Nanobody edits against MRA_1997

A glycine, the one residue that offers a binder nothing but backbone, lies beside a short loop in a site formed mostly of strands on UPF0235 protein MRA_1997 from Mycobacterium tuberculosis.

Target sequence: MTDSVVVRVKPGSHKGPLVEVGPNGELIIYVREPAIDGKANDAVTRLLAAHLQLPKSRVKLVSGATSRFKRFRLSR

Starting nanobody: QLQLVESGGGLVQAGGSMRLSCAASRNIILFNVGWHRQAPGKQRELVAKIAFDRTNYADSVKGRFTISRDNTKNTVYLQMNSLKVEDTAVYYCAAFDLSTGETYWGQGTQVTVSS

Co-folded model of the target and the binder:
């Protein structure tokens, strides 16, 4: 079974860097980096890994590279 | 599918303590879990939530309630201290699946605080 998580991303946000848990339990990740050249994606990956208490190398973006809803695979 | 079963509710005098348990049917490591309550005639409201080691509380319960999680038992707890009549409600456990975005609810447990 492949573990994965879906997060909602808010790039270019002065509120970032921040991981927020929404009222229904969803993860919302704010980053200051703009949504260009993968900069926001890299920042989101770092914040998500820290939140899950995993090394960054175990957290891989697998879909939604150009979407504000991104799926990450968690390897072990 | 995830099943959640709340327990530990009942009648307690004001000023007393009570611990609620939310037992999950399987591993909940990748779930964010919360306790909600609904008093008669009121909307359901979030009381406390836990996401890994992060906890958050409604202002009305801060300092009195503590949420915790034991992943080895697939169980989330709500320790309720210094109970008030206003805490009377049905308490529901809810789990948000970080992988699918689905939310699962328990059937609820009644907490009644008498003066």
């Amino acid at each position: 079974m492949t573990d994965s998580v879906v997060v909602r991303v808010k790039p270019g946000s002065h509120k970032g860097p921040l991981v927020e848990v929404g009222p229904n339990g969803e993860l919302i990740i704010y980053v200051r980096e703009p949504a260009i050249d993968g900069k926001a994606n890299d920042a989101v990956t770092r914040l998500l890994a820290a939140h899950l208490q995993l090394p960054k190398s175990r957290v891989k973006l697998v879909s939604g590279a150009t979407s504000r809803f991104k799926r990450f695979r968690l390897s072990r | 599918q995830l099943q959640l079963v709340e327990s530990g509710g009942g009648l307690v005098q004001a000023g007393g303590s009570m611990r609620l348990s939310c037992a999950a049917s399987r591993n909940i490591i990748l779930f964010n879990v919360g306790w909600h309550r609904q008093a008669p005639g009121k909307q359901r409201e979030l009381v406390a939530k836990i996401a890994f080691d992060r906890t958050n509380y409604a202002d009305s319960v801060k300092g009195r309630f503590t949420i915790s999680r034991d992943n080895t038992k697939n169980t989330v707890y709500l320790q309720m201290n210094s109970l008030k009549v206003e805490d009377t409600a049905v308490y529901y456990c809810a789990a948000f699946d970080l992988s699918t975005g689905e939310t699962y609810w328990g059937q609820g447990t009644q907490v009644t605080v008498s003066s």

That glycine is target G25. Numbering runs sequentially along each chain, not by an antibody scheme. Each round makes one binder edit to the parent, the best design so far. All structures and binding changes here are computed, and none is confirmed by measurement.

Round 1. Binder L30, in CDR1, rests against target D3 and L74. What does L30N do?

Prediction: The variant comes out far behind, and its placement on the target is uncertain. Asparagine is near leucine in size, but its polar amide probably makes a poor partner for target L74.

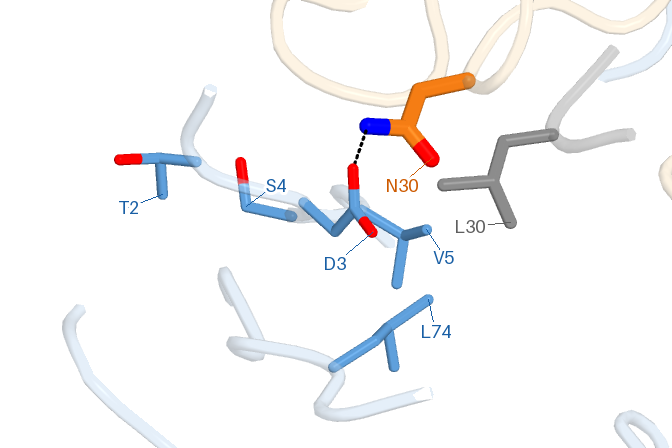
L30N beside target D3, V5 and L74, with the old side chain gray, the new one orange and target residues blue. In every panel, a dashed line is a polar contact in that particular model; a bond that most other predictions lack is treated as absent in the text.

Round 2. In CDR3, binder S99 hydrogen-bonds to target S4 and, through backbone, to R71. How does S99D fare?

Prediction: It falls far behind the parent, with no reliable binding geometry. Aspartate might seem to suit a nearby arginine, but its bulk and charge may disrupt serine's close hydrogen bonds.

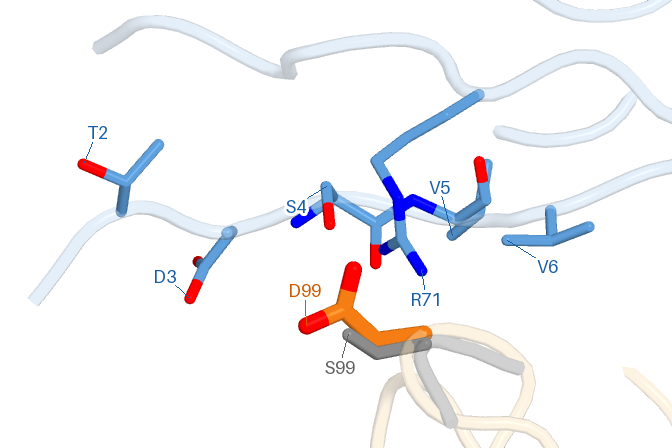
S99D laid onto the parent's pose, near target S4 and R71.

Round 3. Binder F96, also in CDR3, lies across target N24, G25 and E26. What follows from F96N?

Prediction: The parent stays far ahead. The variant has no dependable pose, perhaps because a small amide cannot cover the backbone around the glycine as a flat ring does.

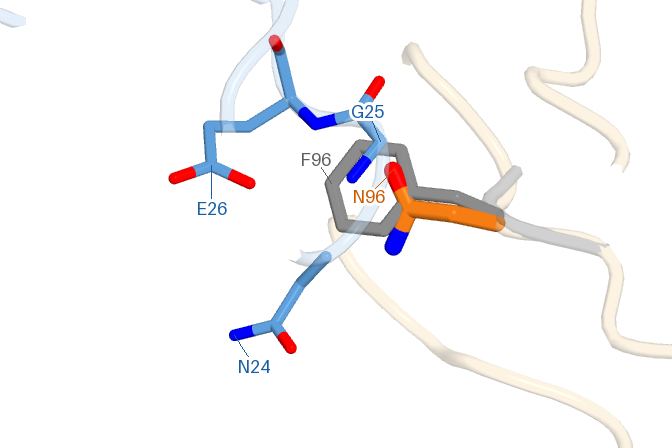
F96N overlaid on the parent's pose, with target N24, G25 and E26.

Round 4. Binder D53, in CDR2, hydrogen-bonds to target Q53. What happens with D53S?

Prediction: The two come out about level, and the parent is kept. Serine only grazes target Q53, which suggests that this hydrogen bond contributes little.

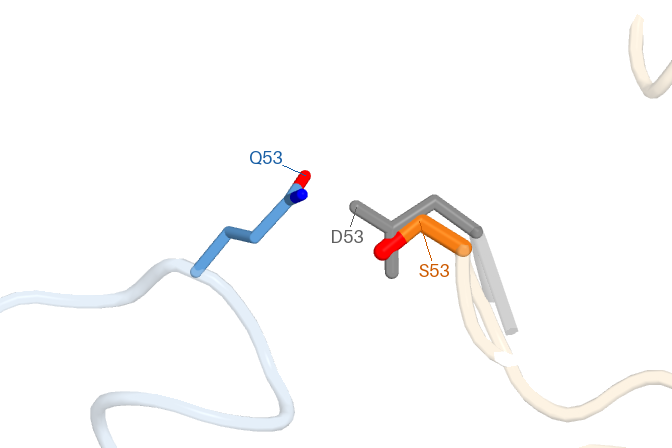
D53S beside target Q53.

Round 5. Binder N32, in CDR1, sits against target G25 and hydrogen-bonds to its backbone. How does N32L compare?

Prediction: Leucine lands far behind, without a trustworthy pose. Its side chain cannot form that hydrogen bond and may fit poorly so near the target's backbone.

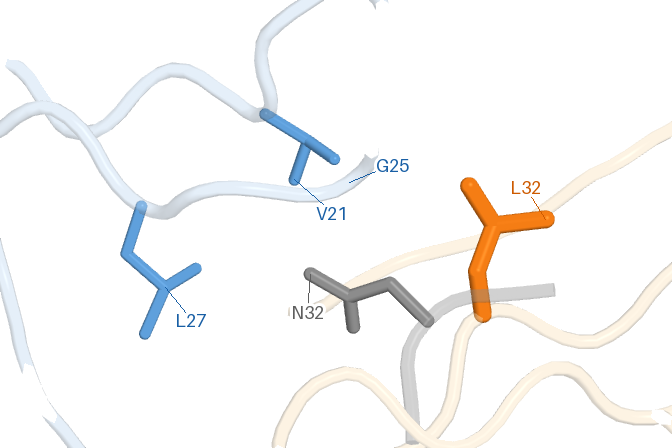
N32L with target V21, G25 and L27.

Round 6. In CDR2, binder R54 touches target V19 and H51 and hydrogen-bonds to the V19 backbone. What does R54I change?

Prediction: The variant comes out ahead and becomes the parent. Isoleucine keeps contact with target V19 and H51 and adds V21. The bond to V19 goes, as does that between binder D53 and target Q53, so nonpolar contact with the valines seems to be worth more.

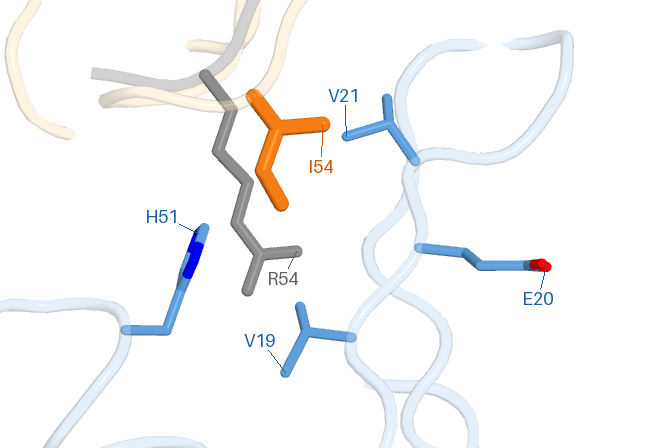
R54I among target V19, V21 and H51.

Round 7. Binder G101, in CDR3, has no lasting contact with the target. Where does G101Y place?

Prediction: It moves ahead and is carried forward with R54I. Tyrosine lies against target V6 and E26 and hydrogen-bonds to the V6 backbone, likely helping by extending the interface. Elsewhere, binder F52 trades target H51 for L27, and binder D53 gains a hydrogen bond to H51.

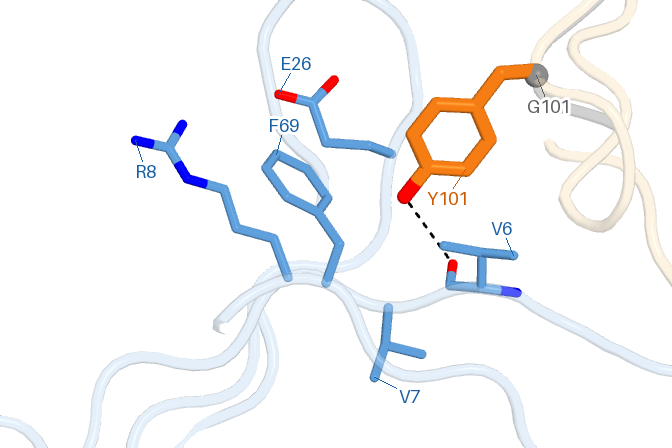
G101Y with target V6, R8, E26 and F69.

Round 8. Binder N32 still hydrogen-bonds to the backbone of target G25. What comes of N32Q?

Prediction: This variant trails far behind and cannot be placed with confidence. Glutamine keeps the amide, so its extra length is the likely problem.

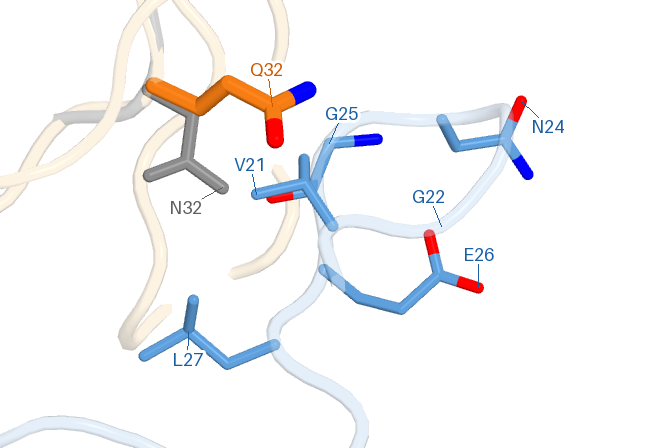
N32Q set onto the parent's pose, near target V21, G25 and L27.

Round 9. Binder N56, in CDR2, only brushes target V21. What is the effect of N56W?

Prediction: It finishes roughly even with the parent, which stays. Tryptophan finds no steady contact, so its bulk apparently goes unused. Binder A51 gains contact with target V21, while binder F52 loses target L27 and binder D53 loses its bond to target H51.

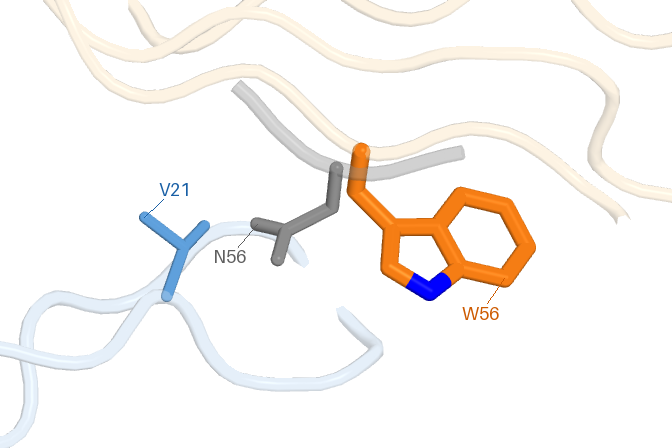
N56W beside target V21.

Round 10. The ring of binder F96 covers target N24, G25 and E26. How does F96R do?

Prediction: Arginine puts the design far behind, with no settled pose. Any attraction to target E26 apparently fails to make up for the lost ring.

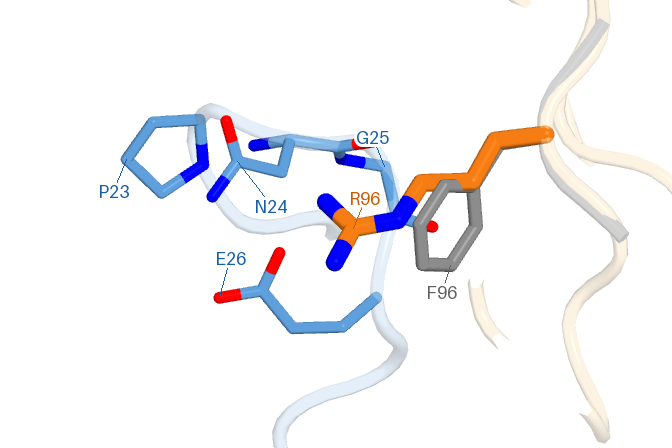
F96R laid onto the parent's pose, by target N24, G25 and E26.

Round 11. In the current parent, binder S99 hydrogen-bonds to target S4 and R71, with a backbone bond to R71 too. What does S99D do in this setting?

Prediction: Again it comes out far behind, its placement unresolved. The edits adopted since round 2 do not appear to make room for aspartate.

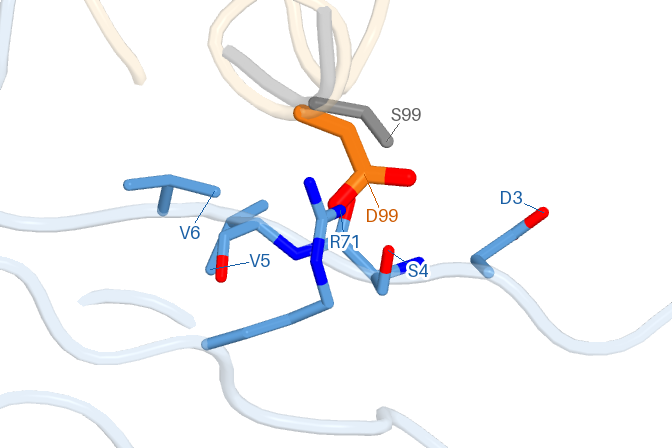
S99D overlaid on the parent's pose, with target S4, V6 and R71.

Round 12. What about S99N, at the same binder serine bonded to target S4 and R71?

Prediction: The parent remains far ahead, and the variant lacks a reliable pose. Asparagine is neutral, so charge alone is unlikely to explain the aspartate results. Serine's small size probably matters.

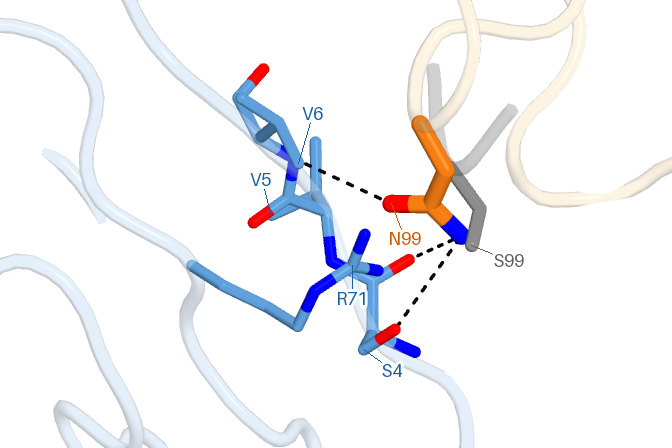
S99N near target S4 and R71.

Round 13. How does F96D fare, replacing the binder ring that meets target N24, G25 and E26?

Prediction: It drops far behind, with no convincing placement. Aspartate removes the broad nonpolar face and may also be repelled by target E26.

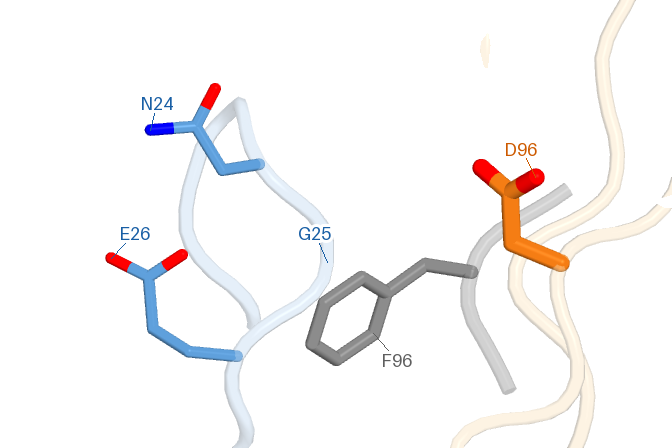
F96D with target N24, G25 and E26.

Round 14. Binder L30 now touches target D3, V5 and L74. What happens with L30S?

Prediction: Serine ends up far behind. It only skims target S4 and V5, though binder F52 gains contact with target H51. As with asparagine, the likely cost is lost nonpolar contact.

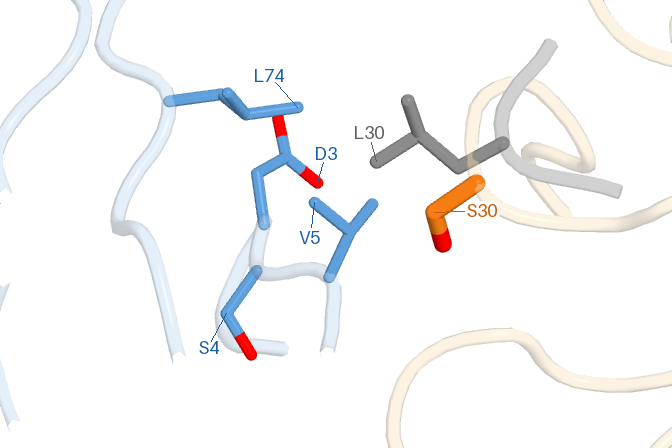
L30S beside target D3, S4, V5 and L74.

Round 15. F96Y adds a hydroxyl to the binder ring over target N24, G25 and E26. How does it compare?

Prediction: Tyrosine also comes out far behind, and no pose is firm enough for contacts to explain why. The hydroxyl may lack room or a hydrogen-bond partner.

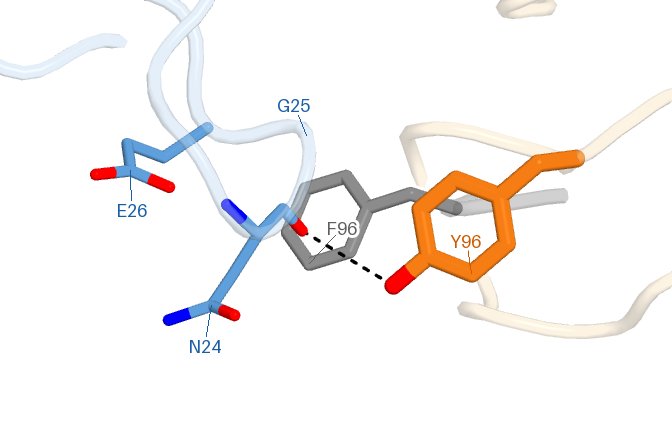
F96Y by target N24, G25 and E26.

Round 16. Binder N32 touches target G25 and bonds to its backbone. What does N32T do?

Prediction: The variant comes out far ahead and becomes the parent. Threonine makes the same contacts, so they do not explain the gain. Its short, branched side chain may hold the hydrogen bond with less strain, whereas glutamine is longer and leucine has no donor.

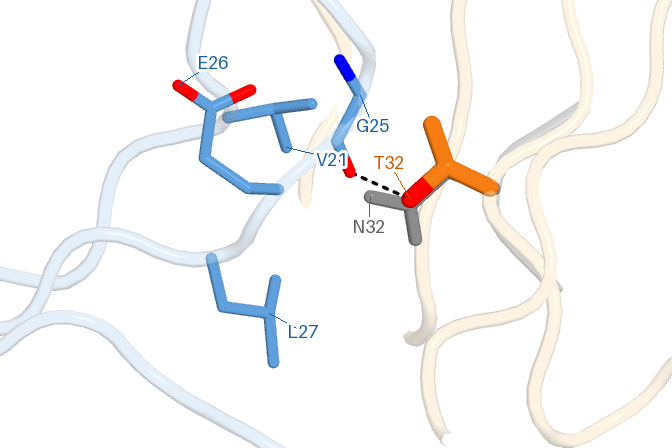
N32T with target V21, G25, E26 and L27.

Round 17. Binder I54 nestles against target V19, V21 and H51. What follows from I54K?

Prediction: Lysine comes out behind, so isoleucine stays. It keeps target V19 and H51 but loses V21, while binder F52 and Y101 pick up target H51 and F69, respectively. Like arginine, it seems less suited to the valines than a branched nonpolar residue.

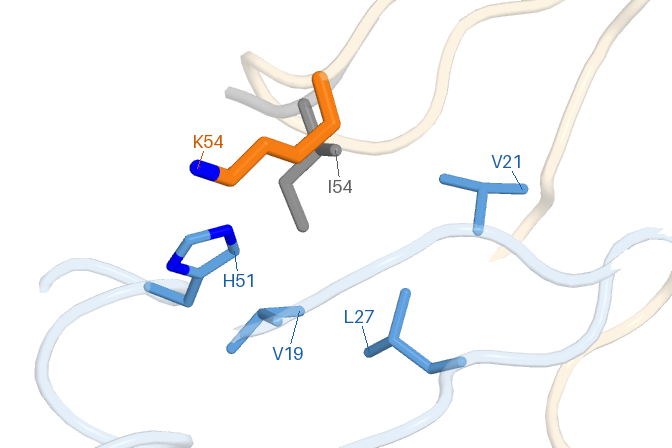
I54K among target V19, V21, L27 and H51.

The best design carries N32T, R54I and G101Y, and comes out far ahead of the start in the prediction, with a confidently modelled interface.

Final sequence: QLQLVESGGGLVQAGGSMRLSCAASRNIILFTVGWHRQAPGKQRELVAKIAFDITNYADSVKGRFTISRDNTKNTVYLQMNSLKVEDTAVYYCAAFDLSTYETYWGQGTQVTVSS

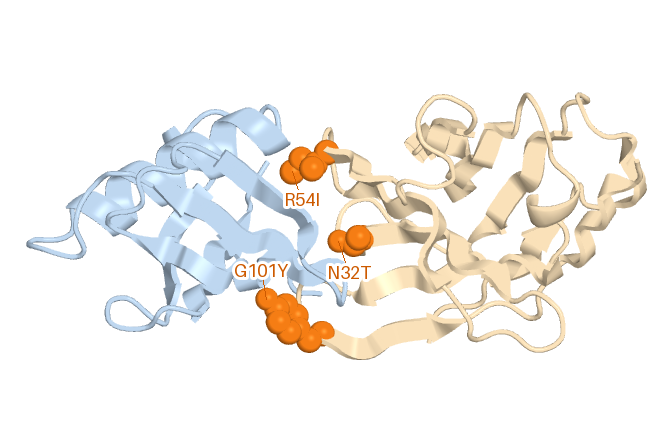
The final complex, with the target pale blue, the binder pale orange and side chains that differ from the start as orange spheres.

What does this target want from a binder? Around target G25, the predictions favor a compact hydrogen-bonding threonine at binder position 32 and phenylalanine at 96. They favor branched nonpolar residues at 30 and 54, with leucine facing target V5 and L74 and isoleucine facing target V19 and V21. Along the target strand holding S4 and V6, they favor a small serine at binder 99 and tyrosine over glycine at 101. Binder K49, F52 and L98 also form part of the modelled interface but are untested, while the edits tried at 53 and 56 make little difference.

For predicted binding, the things to avoid are small polar residues at binder 30, leucine or glutamine at 32, long positive side chains at 54, aspartate or asparagine at 99, and polar or charged replacements at 96, even one as close as tyrosine.